Target, a DUF4440 domain-containing protein from Pseudomonadota: MTVSTATATRPAHAAHKSGTLSPHEQGILWDMEEHFWTSGADNARATTATNAVMVFPYPPGILQGDQIWTHLRERTGWHSVAMAERRVMRCHDIAILTYRVSAEKPDVPIYKALCASTYLNDEDTWLRISHQQTAVN

Starting design, a 73-residue minibinder: EEEEYIDVRARGPDDPFYVRITGPRFPLEEVRALVARLARALGESVEGLTLELRRYRDDDDDEEEEVLPLAAA

Structure prediction before any mutation:
């Protein structure tokens, strides 16, 4: 079987224009975001760009690069996380995930936040380039 | 020591709700209680939710999956 496509346009890029992702790609991104919370700082680092920016409730506030990993190693250790109002949008090679989170670990009150993470697709590999948490009561 | 973890996904009809729990295997009642507690913290109704449980073993790559109601039958 011979199949020819237009040489001027890549089909996959055109199919993922503004606001859509395949169900498979959405699954990959949500799995990565869930692991960001539960799998420890080294795992989060492996899925995050080296110059990423993250915004946490102050303190610490805005962190970039290695500051992030110092913070996550001291603060990340959630046993469980739940996400609701999960939304994802795509613009070219950028995907933005937004959600409400509740996270639990022993001996502390449940942490609740509104979150956004931005991912960049680089040759079919997604990397987180920013993350924000806005704590809620 | 080796760590097993449970990937729990509770689903609602129009707004999928996902939970991830890490640690050794938990009794099902404890999983249900934790999922309900996390859902209520988010202001989500627990009625009609189901659990998709994925359990990973350390001695092979096979995973076990179950779909159960959040509330006990």
């Amino acid at each position: 079987m011979t199949v020819s496509t237009a040489t001027a346009t890549r089909p996959a890029h055109a199919a993922h224009k503004s606001g859509t992702l395949s169900p498979h790609e959405q699954g990959i991104l949500w799995d990565m975001e869930e692991h960001f919370w539960t799998s420890g700082a080294d795992n989060a680092r492996a899925t995050t760009a080296t110059n990423a920016v993250m915004v946490f409730p102050y303190p610490p506030g805005i962190l970039q690069g290695d500051q992030i990993w110092t913070h996550l190693r001291e603060r990340t250790g959630w046993h469980s996380v739940a996400m609701a109002e999960r939304r994802v949008m795509r613009c070219h090679d950028i995907a933005i995930l937004t959600y409400r989170v509740s996270a639990e670990k022993p001996d502390v009150p449940i942490y609740k936040a509104l979150c956004a993470s931005t991912y960049l697709n680089d040759e079919d590999t997604w990397l987180r380039i920013s993350h924000q948490q806005t704590a809620v009561n | 020591e080796e760590e097993e973890y449970i990937d729990v996904r509770a689903r609602g009809p129009d707004d999928p709700f996902y939970v991830r729990i890490t640690g050794p295997r938990f009794p099902l009642e404890e999983v249900r209680a934790l999922v309900a507690r996390l859902a209520r913290a988010l202001g989500e109704s627990v009625e009609g939710l189901t659990l998709e449980l994925r359990r990973y073993r350390d001695d092979d790559d096979d995973e076990e999956e179950e779909v159960l109601p959040l509330a006990a039958a």

The site centred on the target's strand residues H79 to A84 and R100 to E104, bordered by helical D31, E34, H35 and T38 and by loop residues including E85, R86 and I110. All structures and binding changes here were predicted by computation, not observed. Each mutant was built on and compared with the best design so far, the baseline. The starting design had no reliable bound pose.

## Mutant 1: Y18N

Y18N raised predicted affinity. A defined complex appeared, with N18, on the binder's second strand, hydrogen-bonding to target E34 and pairing backbones with target M83. A compact amide probably suited this polar spot better than a bulky ring. This became the baseline.

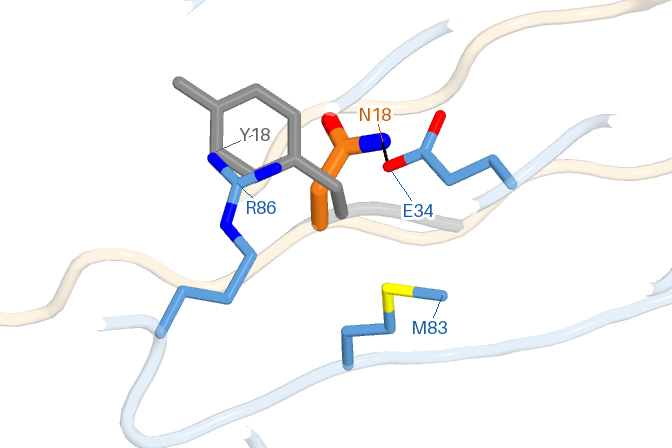
Y18N beside target E34, M83 and R86, with the old side chain gray, the new one orange and target residues blue. The close-ups each come from a single predicted structure, whose polar contacts are dashed; some don't hold up in repeat predictions, and the text doesn't count them.

## Mutant 2: L38Q

The complex bearing L38Q was likely no tighter or looser than the baseline. On the binder's first helix, L38 had packed against target S80, S102 and A103. Glutamine hydrogen-bonded to both serines, and binder R37 gained a salt bridge to target E104, but packing was lost elsewhere. The changes seemed to cancel, and leucine stayed.

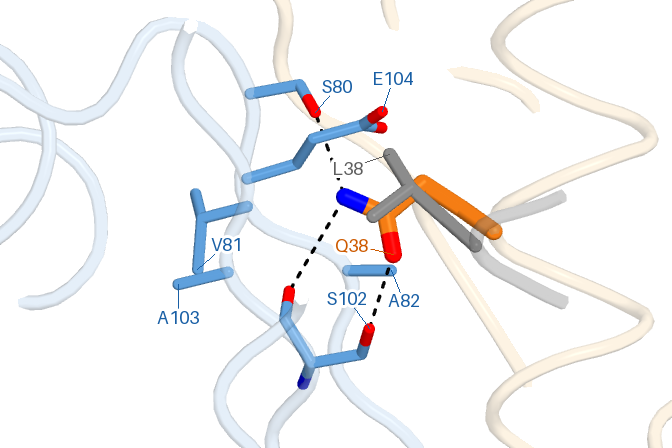
L38Q among target S80, A82, S102 and E104.

## Mutant 3: L42A and E44D

This pair was predicted to be affinity-reducing. The binder's helical L42 had covered target A82 to A84 and R100 to S102, while E44, in the following loop, formed a salt bridge with target R100. Shortening both left no dependable pose. Lost packing or lost reach could have been responsible, and neither replacement was kept.

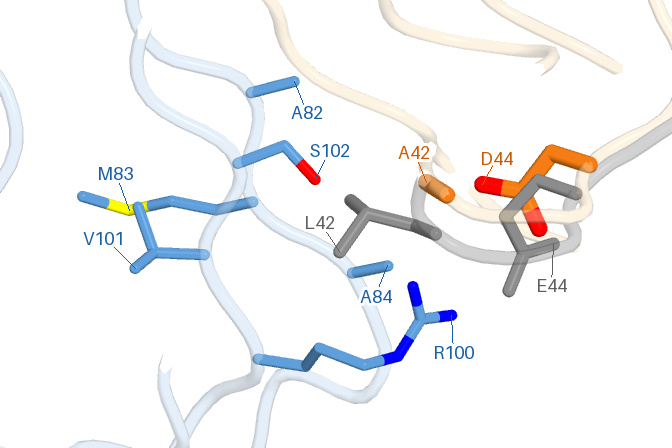
L42A and E44D near target A82, A84, R100 and S102.

## Mutant 4: E29D and L38F

The computed effect of E29D with L38F was positive. Binder position 29, in the first helix, made no lasting target contact before or after. F38 retained leucine's partners and added target V81, A82 and E104, suggesting that a flat ring covered these strands better, though the replacements were not tested separately. Binder N18 also gained a hydrogen bond to target R86, while F17 lost some packing. Both replacements entered the baseline.

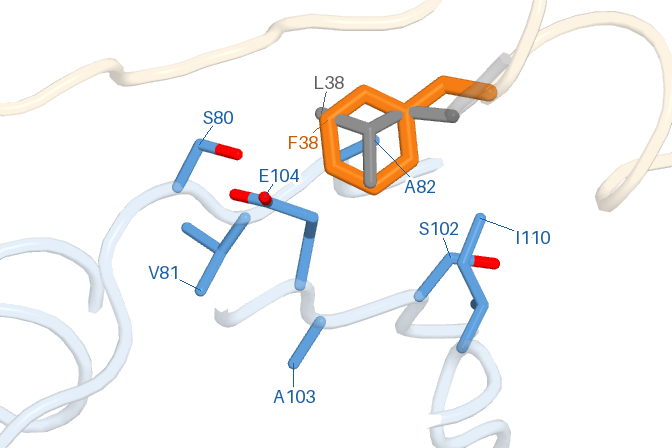
L38F over target S80 to A82 and S102 to E104.

## Mutant 5: F38K

F38K sharply lowered predicted affinity. The binder's ring had spanned both target strands, and lysine left no credible pose. A flexible, charged chain was probably a poor cover for this patch of small residues. F38 stayed.

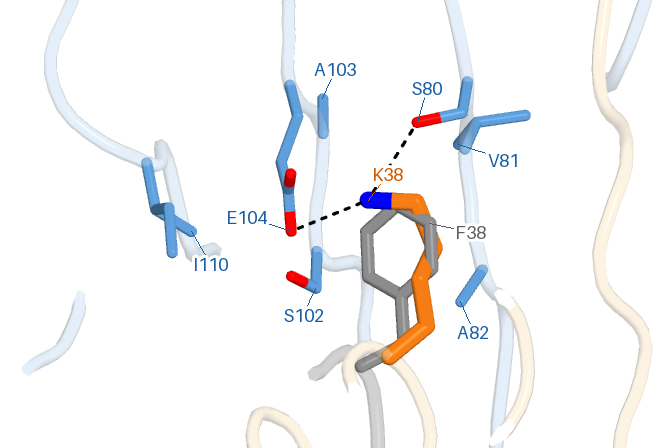
F38K with target S80, A82, S102 and E104.

## Mutant 6: L42F

The complex bearing L42F was likely much looser than the baseline. Binder L42 had rested on target A84 and R100; with phenylalanine, the model could not place the binder reliably. The larger ring may have fitted poorly in these surroundings, and it was not kept.

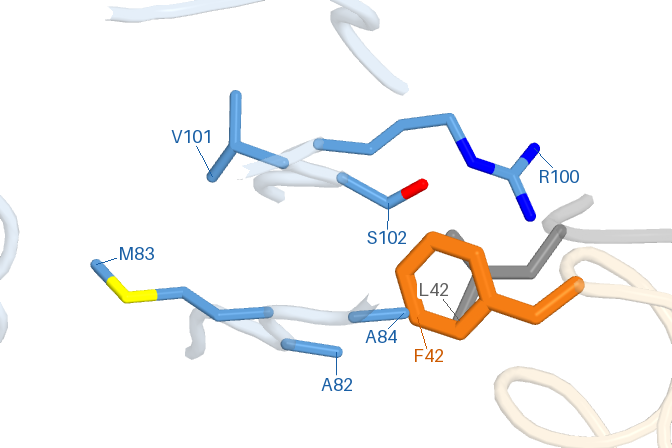
L42F near target A84 and R100.

## Mutant 7: N18S

N18S was modelled as strongly affinity-reducing. Binder N18 had paired backbones with target M83 and hydrogen-bonded to target R86. Serine gave no settled pose, perhaps because it was too short to replace the amide's contact. N18 remained.

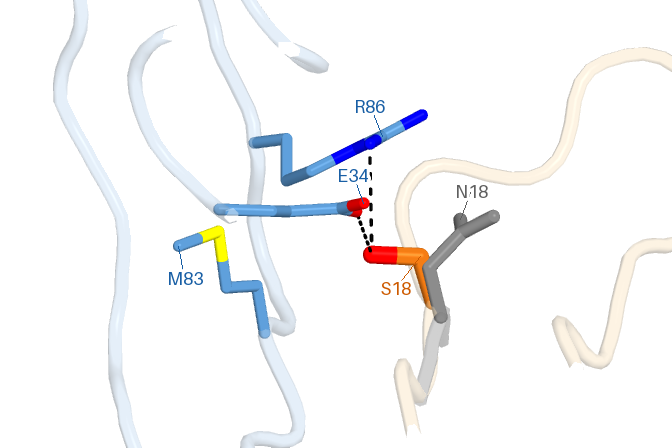
N18S beside target E34, M83 and R86.

## Mutant 8: T22V and L42F

The predicted effect of T22V with L42F was strongly negative. T22, on the binder's second strand, had touched target T38 and hydrogen-bonded to the backbone of target H79. Valine lacks its hydroxyl, but L42F alone had already abolished the pose, so the same result here said little about T22. Both were discarded.

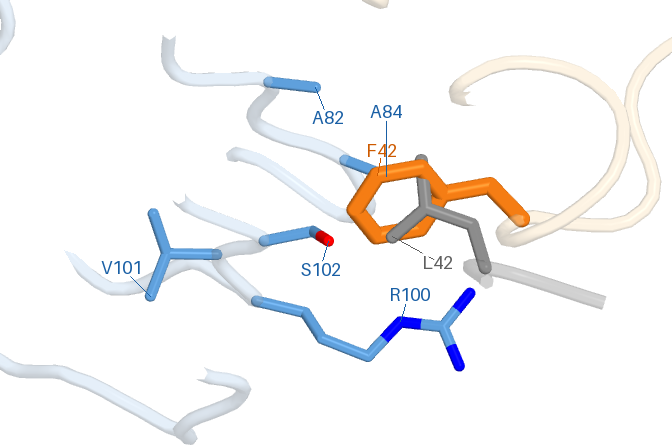
L42F in the double mutant, near target A84, R100 and S102.

## Mutant 9: F38W

F38W cut predicted affinity steeply. Where binder F38 had lain across target S80 to A82 and S102 to E104, tryptophan yielded no trustworthy complex. Its double ring was probably too large, and phenylalanine stayed.

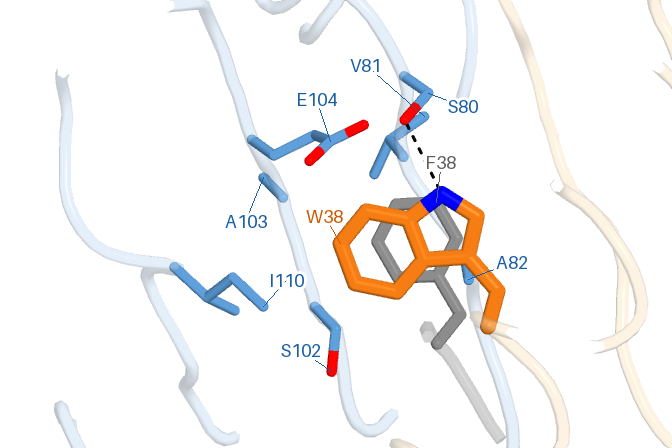
F38W with target S80, A82, S102 and I110.

## Mutant 10: V19A

The complex bearing V19A was likely far looser than the baseline. V19, on the binder's second strand, had packed against target A82, and alanine left no reliable pose. The replacement probably cost both packing and valine's preference for strand structure. V19 was retained.

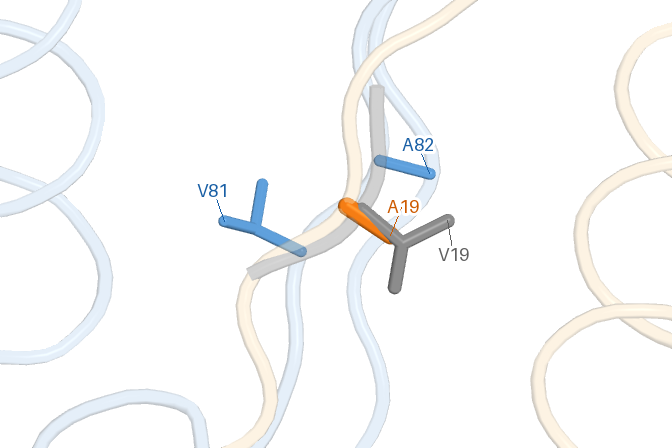
V19A next to target V81 and A82.

## Mutant 11: P16D and L42F

This pair was computed to be strongly affinity-reducing. Binder P16, in a loop, had no persistent target contact, while L42 had lain on target A84 and R100. The pose was lost, as with L42F alone, so P16D offered no rescue. The baseline stood.

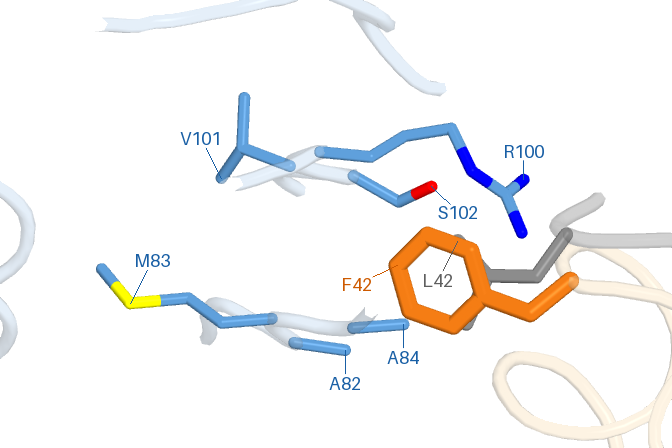
L42F in the double mutant, near target A82, A84 and R100.

## Mutant 12: L42F and E44Y

The predicted effect of L42F with E44Y was positive. Binder F42 spread beyond leucine's contacts with target A84 and R100 to reach A82, M83, V101 and S102. Binder E44 had only grazed target R100, whereas Y44 packed on target A84. Since L42F alone had fared badly, the ring apparently depended on its new neighbour, although E44Y was never tested alone. The pair joined the baseline.

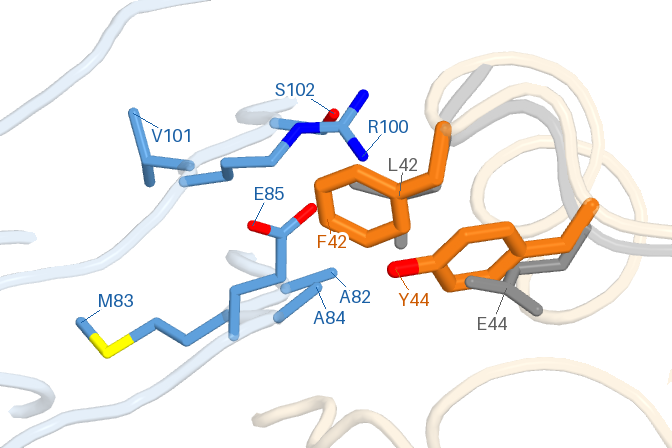
L42F and E44Y against target A82 to E85 and R100 to S102.

## Mutant 13: P16D and P27T

P16D with P27T left predicted affinity essentially unchanged. Both lay in binder loops. Position 16 only brushed target A84 and E85 with either residue, and position 27 made no steady contact. Both prolines stayed.

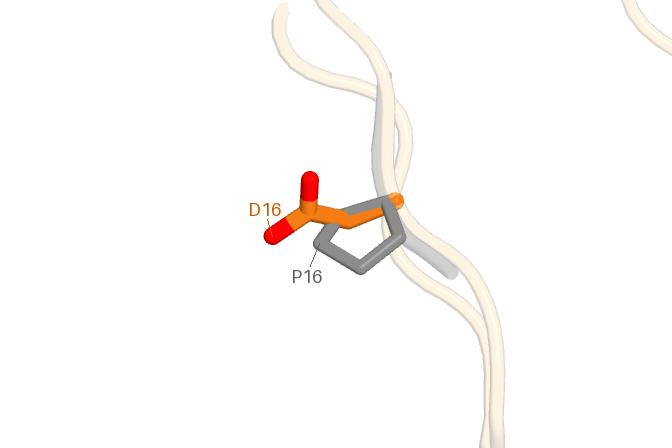
P16D, with no target residue near enough to draw.

## Mutant 14: F38L and F42N

The complex bearing F38L and F42N was likely much looser than the baseline. The binder's rings had together covered both target strands, with F38 also reaching target I110. Removing them left no convincing pose, plausibly through lost nonpolar packing, though their separate shares were unknown. Both rings were retained.

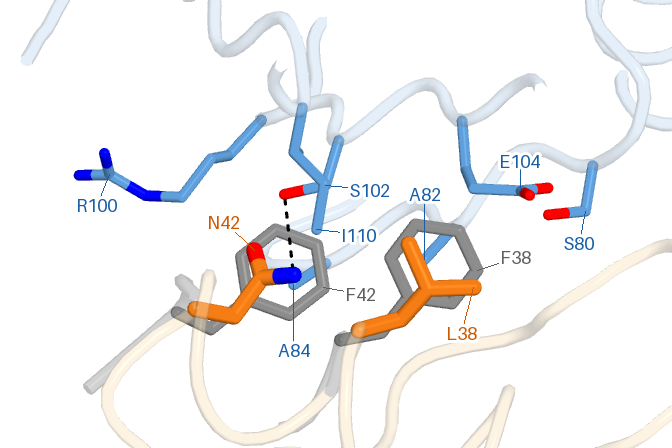
F38L and F42N among target S80, A82, A84, R100, S102 and I110.

## Mutant 15: L34T

L34T was predicted to be roughly affinity-neutral. The binder's helical L34 had packed on target E104; threonine only skimmed target S80 and E104, and binder R37 lost contact with target I110. This packing apparently mattered little, and leucine stayed.

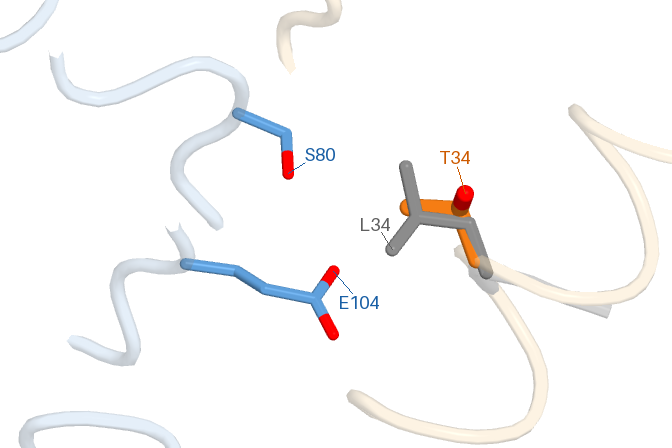
L34T near target S80 and E104.

## Mutant 16: F38Q

The computed effect of F38Q was strongly negative. Glutamine again hydrogen-bonded to target S80 and S102, but lost the ring's packing on target V81, A103, E104 and I110. Binder T22 also lost hydrogen bonds to target H79. Glutamine had matched leucine earlier, but here its polar contacts apparently could not replace phenylalanine's broad coverage. F38 stayed.

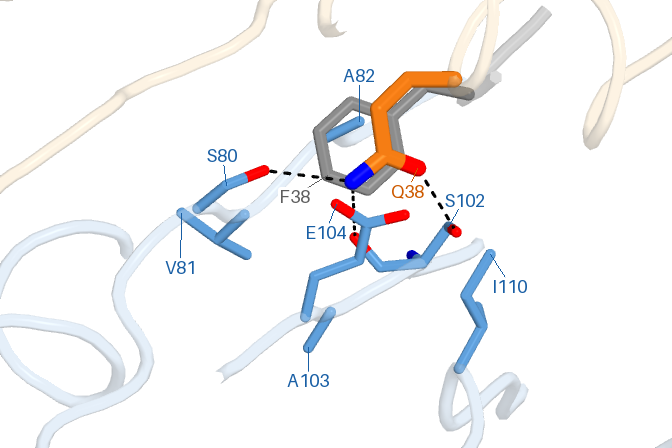
F38Q over target S80, A82, S102 and E104.

## Mutant 17: E2D

E2D left predicted affinity about the same. Neither acid, in a loop at the binder's N-terminus, made lasting contact with the target. It was not adopted.

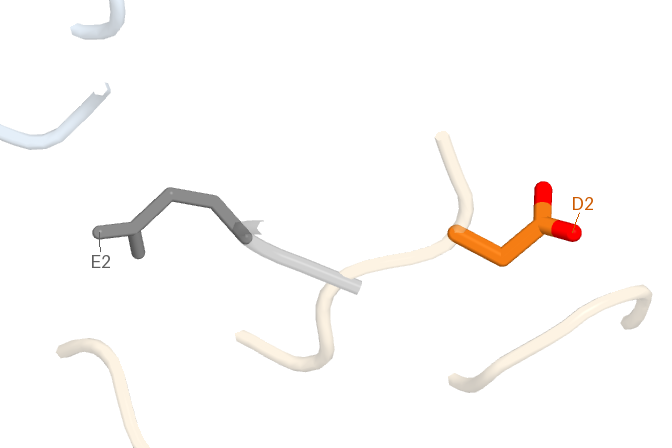
E2D, with the old binder laid onto the new pose and no target residue near enough to draw.

## What the target wanted

The best design was mutant 12, carrying Y18N, E29D, L38F, L42F and E44Y. It had a confidently modelled interface and far better predicted binding than the start.

Final design: EEEEYIDVRARGPDDPFNVRITGPRFPLDEVRALVARFARAFGYSVEGLTLELRRYRDDDDDEEEEVLPLAAA

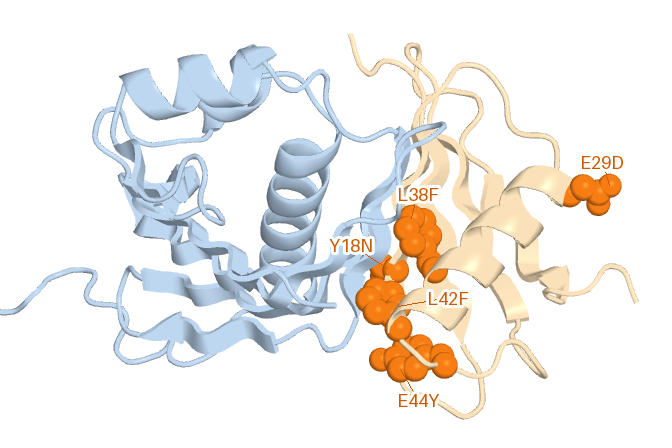
The final complex, target pale blue and binder pale orange, with side chains changed from the start as orange spheres.

The predictions favored a binder strand paired with the backbone of target H79, V81 and M83. Along it, they preferred asparagine at binder position 18, by target R86, and valine at 19, on target A82. Binder R20 formed salt bridges with target D31 and E34, and T22 hydrogen-bonded to target H79, but neither was tested alone.

On the binder's helix, the predictions favored phenylalanine at 38 and 42, covering the target's two strands, with F42 succeeding only alongside Y44. Binder positions 2, 16, 27 and 34 tolerated the replacements tried. The choices to avoid were tyrosine or serine at 18, alanine at 19, lysine, glutamine or tryptophan in place of F38, and F42 with E44 still beside it.